The target is a bacterial glyoxalase/fosfomycin resistance/dioxygenase domain-containing protein. The site mixes hydrophobic and aromatic side chains with exposed backbone and several charges, so a binder faces the problem of covering greasy surface without stranding polar groups. Here the binder is a nanobody, with three binding loops, CDR1 to CDR3. Every structure and every effect on binding below comes from computation, not experiment.

Target sequence: MIKKLTPVLVVEAIESILPLWDALGFQRTAEVPHGDRLGFVILQSGAAELMYQTFDSVRADEPRVGQTFGRAGLFIEVDDLEMIAKRVPKGIEVVVERRKTFYGATEMILRDAAGNTVVLAEMEK

Starting nanobody: QVQLQESGGGLVQAGGSLRLSCAASGSTFIFRIMGWYRQAPGKQRELVAVIFDEHTNYADSVKGRFTISRDNAKNTVYLQMDSLRPEDTAVYYCNARLHPMYTKQYWGQGTQVTVSS

A model of the two together, with the target as the first chain:
């Protein structure tokens, strides 16, 4: 079962998208500058959460983290990674089959047909 | 500017307890991931405990003896260390990260824990 989905959207400028989310009642729960403007932001309203990162900030990030090659990344928390992995269609690119993370998850990282990164994460119980 | 400040380290006899605290300042945002690492002389830094939202993860060497917790209102993470052993002697570093999908890490300066036999 899918427990939570949190997107990361990659844009040229974060300041230009903020008025929409402010109007929808989202709060900026984190802001990180990159140069003289925002490079990363987390937006939250209750259980709803999404993130934005600029292309410049992504390019400056460390390359060892699964990077978005398209306009979006998805962080998906799941109950049972092995069961979900069996359902992944043939032909979907598997970037990382399995890795254990420092925050106590086992991850599978996929790239969808549009080039977006999909991280499936099962948290250790 | 974000700063992480550890406290609570010191000298303790084997079998004793210590409680470490790490307060984040210079920001209003809440780190989704906070944790503790340690480094003994001549060794590589190793993960001790991490909390991500309500989920906790512990190194095998500390399970059952150490407990990580957090107070989001104070933007503070704690490490309760019980049944301390001489091999727990190290500099303990606080670490914070906004989200698994964002790679930037914030580190404290470290606090010394010394466990005498």
């Amino acid at each position: 079962m899918i427990k939570k989905l949190t997107p990361v959207l990659v844009v040229e400028a974060i300041e230009s998208i903020l008025p929409l989310w402010d109007a929808l009642g989202f709060q900026r729960t984190a802001e990180v500058p990159h140069g003289d403007r925002l490079g990363f932001v987390i937006l939250q309203s209750g259980a709803a959460e999404l993130m934005y990162q600029t292309f410049d900030s992504v390019r400056a990030d460390e390359p060892r983290v699964g990077q978005t090659f398209g306009r979006a990344g998805l962080f998906i928390e799941v109950d049972d990674l092995e069961m979900i992995a069996k359902r992944v269609p043939k032909g979907i690119e598997v970037v990382v089959e399995r890795r254990k993370t420092f925050y106590g998850a086992t991850e599978m990282i996929l790239r969808d047909a549009a080039g977006n990164t999909v991280v499936l994460a099962e948290m250790e119980k | 500017q974000v700063q992480l400040q550890e406290s609570g380290g010191g000298l303790v006899q084997a079998g004793g307890s210590l409680r470490l605290s790490c307060a984040a300042s210079g920001s209003t945002f809440i780190f989704r991931i906070m944790g503790w690492y340690r480094q003994a002389p001549g060794k590589q830094r190793e993960l001790v405990a991490v909390i991500f939202d309500e989920h906790t993860n512990y190194a095998d060497s500390v399970k059952g003896r150490f407990t990580i917790s957090r107070d989001n209102a104070k933007n503070t993470v704690y490490l309760q260390m019980d049944s301390l052993r001489p091999e727990d002697t190290a500099v303990y570093y606080c670490n914070a990260r906004l989200h698994p999908m964002y790679t930037k890490q914030y580190w404290g300066q470290g606090t010394q824990v010394t466990v005498s036999s």

Numbering runs sequentially along each chain, not by an antibody scheme. Residues belong to the binder unless marked as the target's. Each variant is made from, and compared with, the best design so far, called the working design.

Problem. Do H to Y at position 55, N to R at 57, L to P at 98 and K to P at 104 give better predicted affinity than the starting design has?

Solution. No, much poorer. In CDR2, H55 touches target M123 and N57 hydrogen-bonds to the backbone of target F102. In CDR3, L98 rests on target A30 and F40, while K104 has no lasting partner. The variant cannot be placed reliably. Two new prolines may distort CDR3, but no single mutation can be blamed.

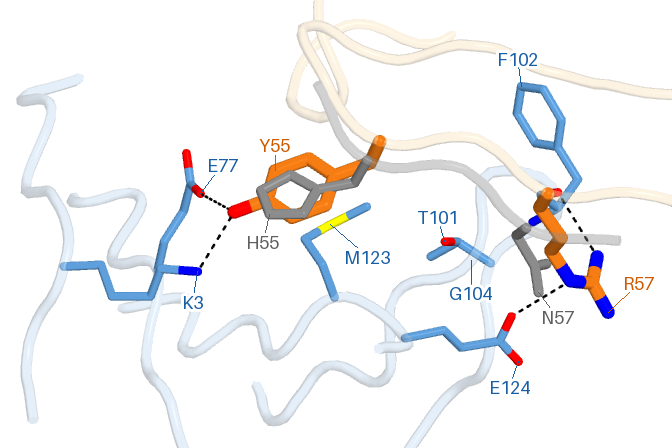
N to R at 57 and H to Y at 55 near target F102, G104 and M123, with old side chains gray, new ones orange and target residues blue. Dashes in these pictures mark polar contacts in a single prediction; a bond that most other predictions lack is treated as absent in the text.

Problem. How is predicted binding affected by R to G at position 97 and L to P at 98?

Solution. Negatively. R97 lies against target F102, and L98 against target A30 and F40. Again no trustworthy pose emerges. Flexible glycine beside constrained proline could reshape the start of CDR3.

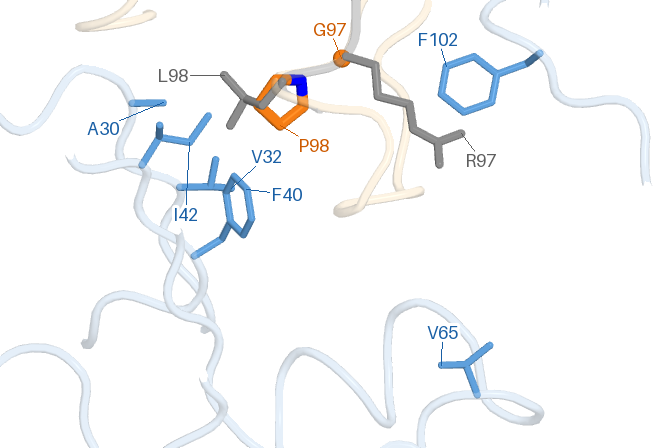
L to P at 98 and R to G at 97, with target A30, F40 and F102.

Problem. Before ordering the variant with F to A at position 52 and R to N at 97, should you expect better or worse binding?

Solution. Much worse; predicted binding drops sharply. F52 in CDR2 sits among target F75, Y103 and M123, a space alanine is too small to fill. That is a plausible cause, but R97 changes too, and the pose is too uncertain to check.

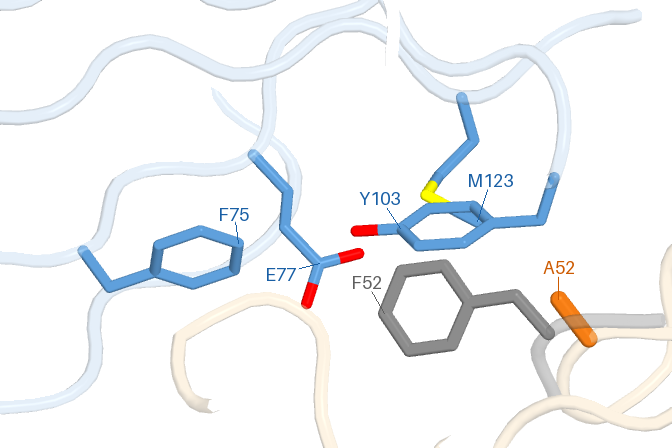
F to A at 52, with target F75, Y103 and M123.

Problem. Do F to Y at position 29 and D to N at 53 raise predicted affinity?

Solution. Yes, and this becomes the working design. In CDR1, F29 touches only target A30, whereas tyrosine adds packing and a backbone hydrogen bond with target E31. Neighbouring I30 gains a backbone-to-backbone bond with target T29. In CDR2, neutral asparagine removes a negative charge close to target E77. Either mutation, or both, could supply the gain.

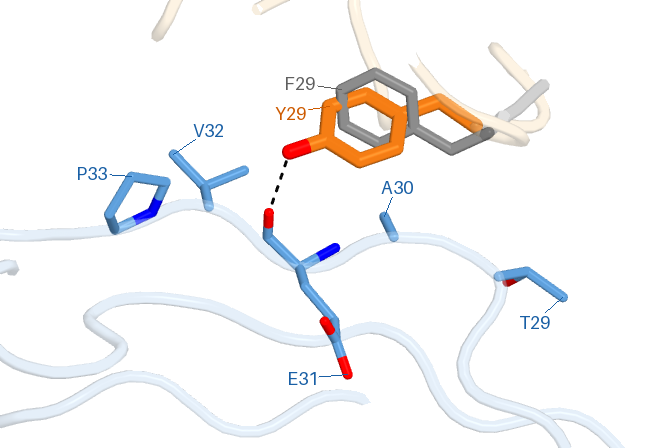
F to Y at 29, with target A30, E31 and V32.

Problem. What happens to predicted binding with T to L at position 28, I to V at 30, V to I at 50 and Y to R at 106?

Solution. It falls steeply. V30 only grazes target T29, without the backbone bond that I30 makes. Positions 28 and 106 lose marginal contacts, while I50, like valine, meets target F102 and Y103. A loosened CDR1 is the clearest suspect, though unproven.

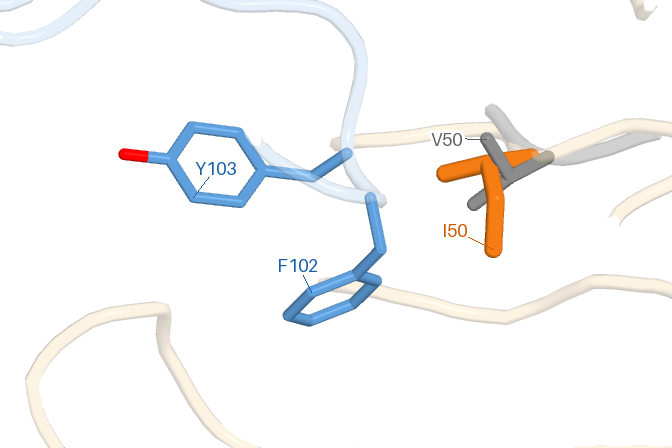
V to I at 50, with target F102 and Y103.

Problem. You are weighing the variant with N to H at position 57 and N to M at 95. Should it bind better or worse?

Solution. Better, by prediction, and both mutations are carried forward. H57 gives up asparagine's bond to the backbone of target F102, stays against target Y103 and G104, and hydrogen-bonds to target E124. N95 has no steady contact, but the longer, hydrophobic methionine reaches target F102. These additions apparently outweigh the losses, which include H55's bonds to the target backbone.

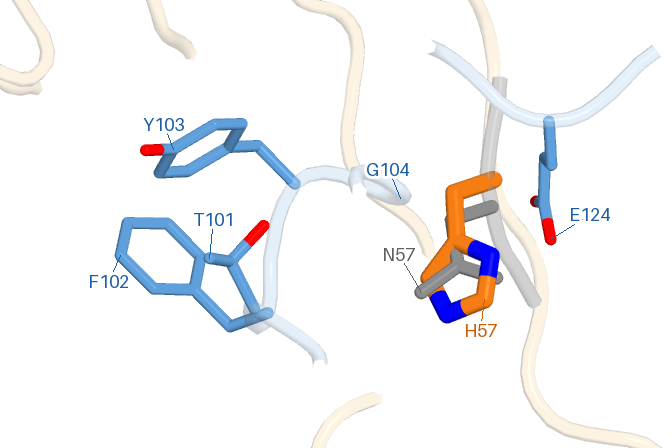
N to H at 57, with target Y103, G104 and E124.

Problem. Do P to S at position 100 and Y to L at 106 improve predicted affinity?

Solution. No, it is far poorer. P100 in CDR3 nestles against target F75 and Y103, and serine keeps only the latter. L106 loses a faint touch on target V32. Proline probably both covers the aromatic rings and steadies the loop, neither of which small, polar serine does well.

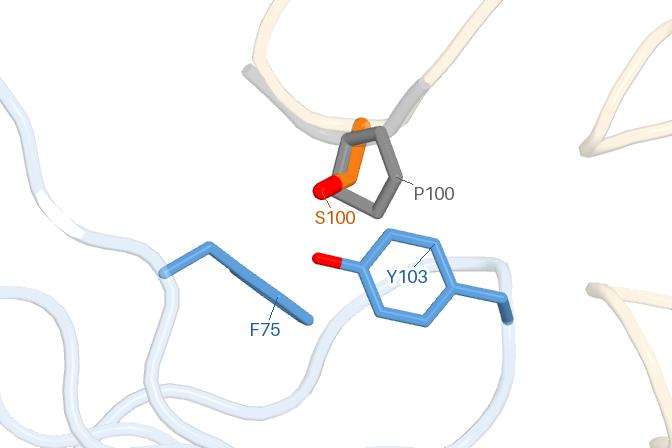
P to S at 100, with target F75 and Y103.

Problem. How does predicted binding respond to M to G at position 34 and M to N at 95?

Solution. Very negatively. Restoring N95 removes its contact with target F102. Position 34 has no steady target contact either way, yet Y29 loses its hold on target A30 and E31. Methionine 34 typically fills a nanobody's core, so glycine may undermine CDR1 from within.

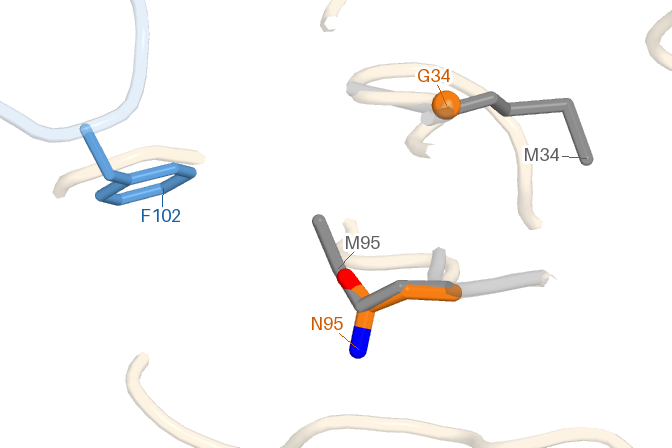
M to N at 95 and M to G at 34, with target F102.

Problem. Would an order for the variant with Y to F at position 29 and H to R at 57 be expected to yield a better or worse binder?

Solution. Worse; predicted binding drops. Without the hydroxyl, F29 retains only target A30, and the bonds from I30 and R32 to target T29 vanish. R57 forms a salt bridge with target E124 and bonds to the backbone of target F102, but leaves target Y103 and G104. The new ion pair seems insufficient to repay these losses.

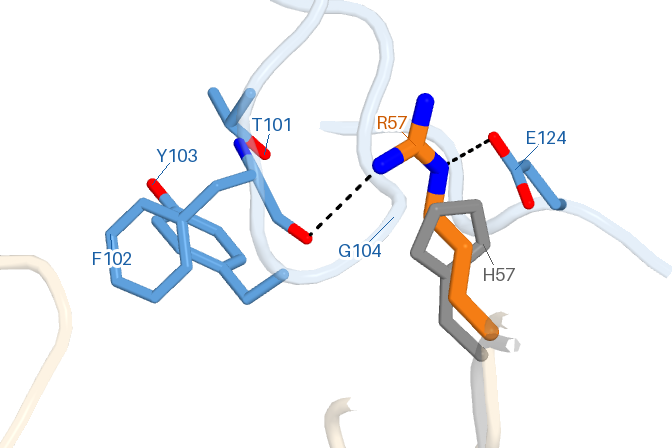
H to R at 57, with target F102, Y103 and E124.

Problem. Do Y to R at position 29 and V to I at 50 give better predicted affinity?

Solution. No, about equal, so the working design stands. Arginine packs less widely than tyrosine but still touches target A30 and bonds to the backbone of target E31. I50 preserves valine's contacts. Both appear tolerable, which suggests that I50 is not the main fault in the earlier variant containing it.

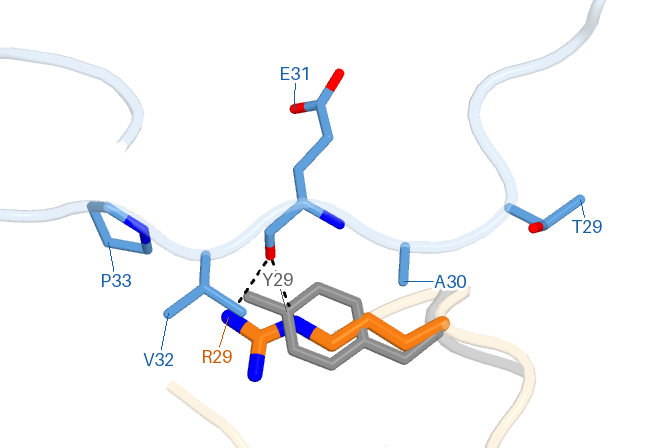
Y to R at 29, with target A30, E31 and V32.

Problem. How is predicted binding affected by R to P at position 32 and P to V at 100?

Solution. Strongly negatively. R32 in CDR1 hydrogen-bonds to target T29 and Q44, leans on target I42 and forms a salt bridge with target E49. Proline does none of this, and Y29 shifts away from target E31. V100 still meets target F75 and Y103, so the visible damage is in CDR1, though CDR3 may also lose rigidity.

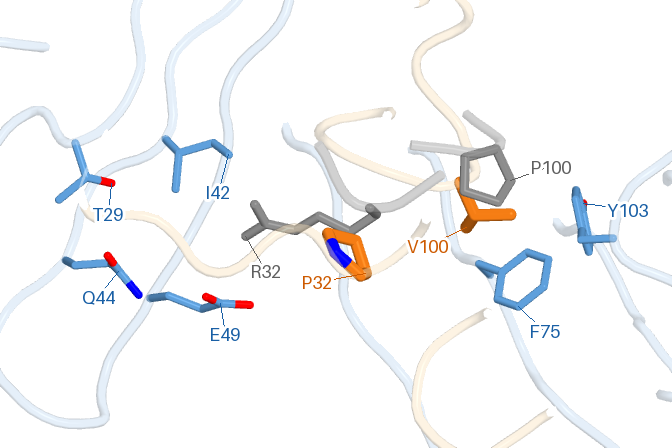
P to V at 100 and R to P at 32, with target Q44, E49, F75 and Y103.

Problem. Consider ordering the variant with V to L at position 50 and Q to L at 105. Is its predicted binding better or worse?

Solution. Far worse. L50 keeps target F102 and Y103, and L105 meets target F102 more fully than glutamine does. Meanwhile H57 loses packing on target Y103 and E124, and T103 leaves target R64. Leucine's shape may displace its neighbours, but the contacts hardly explain so large a drop.

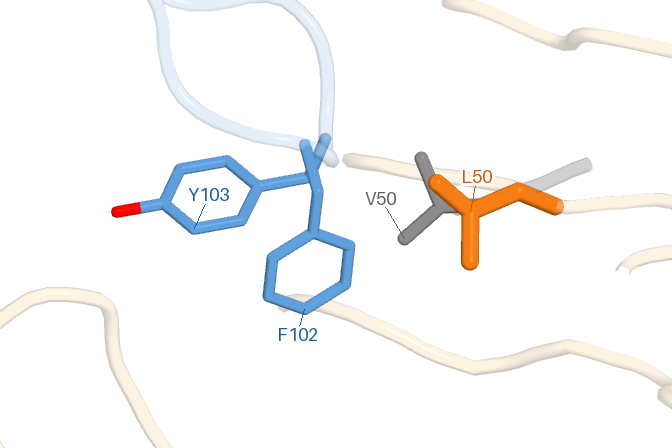
V to L at 50, with target F102 and Y103.

Problem. Do T to S at position 28, R to D at 97, T to M at 103 and K to R at 104 raise predicted affinity?

Solution. Yes, and all four enter the working design. T103 hydrogen-bonds to target D61 and touches target R64; methionine instead settles on target F102, which D97 now only brushes. R104, unlike the lysine, forms a salt bridge with target D61. Position 28 remains peripheral, and H55 gains a bond to target E77. CDR3 seems to redistribute its tasks usefully, though the credit cannot be divided.

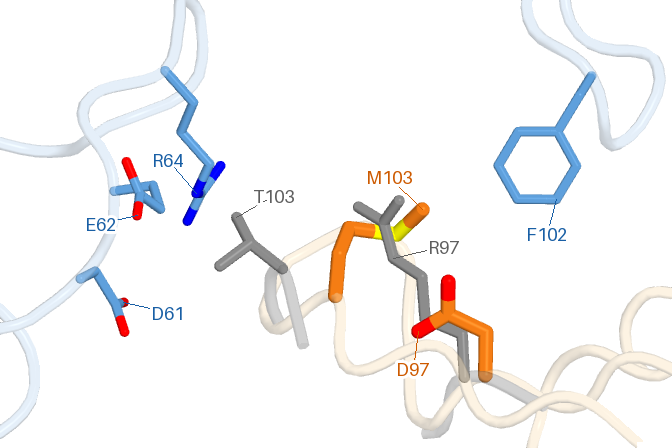
T to M at 103 and R to D at 97, with target D61, R64 and F102.

Problem. What do P to E at position 100 and Q to N at 105 do to predicted binding?

Solution. They weaken it greatly, leaving no dependable pose. Q105 scarcely reaches target F102, whereas P100 lies against target F75 and Y103. Burying a carboxylate beside those rings is likely to be costly.

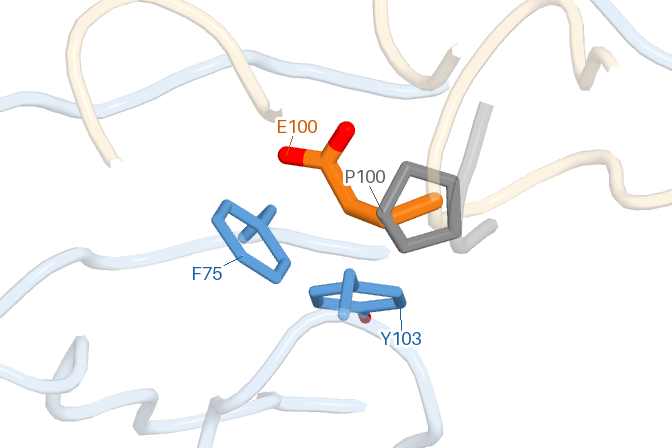
P to E at 100, with target F75 and Y103.

Problem. If you order the variant with Y to S at position 29 and D to G at 97, should you expect better or worse binding?

Solution. Worse; predicted binding declines. Serine keeps target A30 and the backbone bond to target E31, but lacks tyrosine's broader packing. G97 loses its light touch on target F102. New contacts appear elsewhere, while H55's bond to target E77 goes. The bond from position 29 may need a longer side chain behind it, or glycine may loosen CDR3.

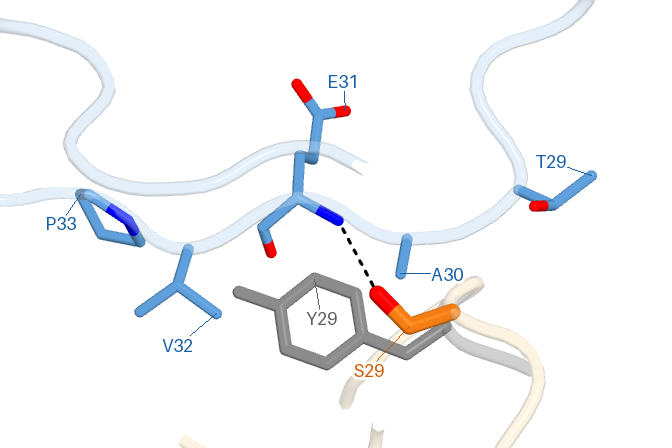
Y to S at 29, with target A30, E31 and V32.

Problem. Do H to I at position 55 and T to F at 56 give better predicted affinity?

Solution. No, much poorer. Isoleucine still touches target M123 but cannot replace histidine's hydrogen bond to target E77. F56, like threonine, merely skims target E124. Contacts from Y29 and I30 also fade, suggesting that the disturbance spreads beyond CDR2.

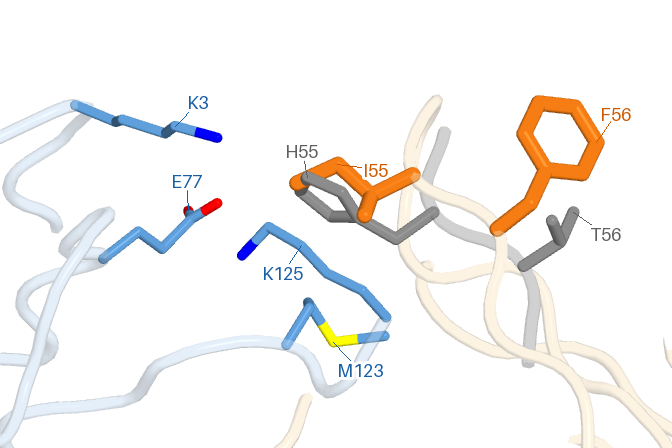
H to I at 55 and T to F at 56, with target E77 and M123.

Problem. How is predicted binding affected by Y to R at position 29 and P to Q at 100?

Solution. Very negatively, and the pose becomes unreliable. Y29 covers target A30, E31 and V32, but arginine appears tolerable there in an earlier variant. Suspicion therefore falls on polar glutamine replacing proline against target F75 and Y103.

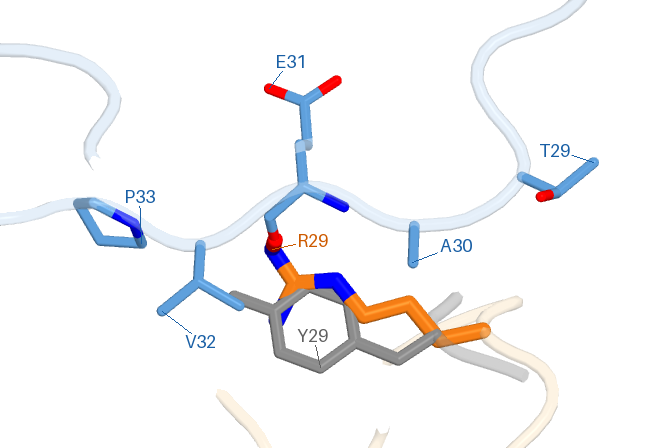
Y to R at 29, with target A30, E31 and V32.

The best design overall carries S28, Y29, N53, H57, M95, D97, M103 and R104. It is predicted to bind far better than the start, with a confidently modelled interface.

Final nanobody: QVQLQESGGGLVQAGGSLRLSCAASGSSYIFRIMGWYRQAPGKQRELVAVIFNEHTHYADSVKGRFTISRDNAKNTVYLQMDSLRPEDTAVYYCMADLHPMYMRQYWGQGTQVTVSS

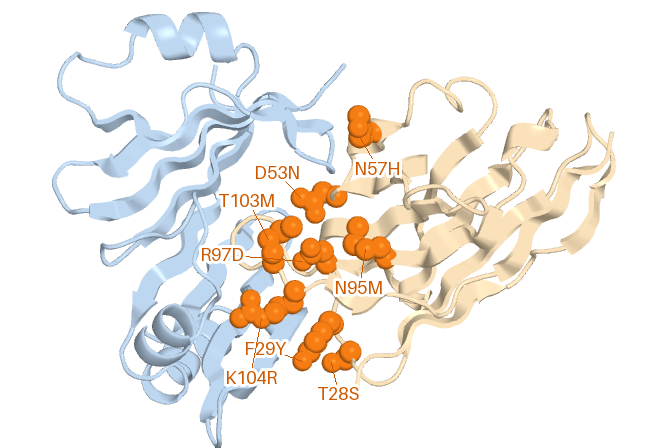
The whole final complex, target pale blue and binder pale orange, with side chains that differ from the start as orange spheres.

The predictions favor a hydrophobic centre. F52 and P100 cover target F75 and Y103, I33 and V50 add to the latter, and M95 and M103 meet target F102. L98, H99, M101 and Y102 extend the patch over target V8, F40 and M51, although the last three of those binder residues are never varied.

Around that centre, they favor matched polar partners: a long hydrogen-bonding side chain at 29, such as tyrosine, for the backbone of target E31; I30 beside target T29; R32 for target E49; histidines at 55 and 57 for target E77 and E124; R104 for target D61; and a neutral residue at 53.

They disfavor replacing P100, shrinking F52, introducing prolines into the loops, and placing glycine at 34 or 97. Every variant combines mutations, so these preferences remain inferences about individual positions.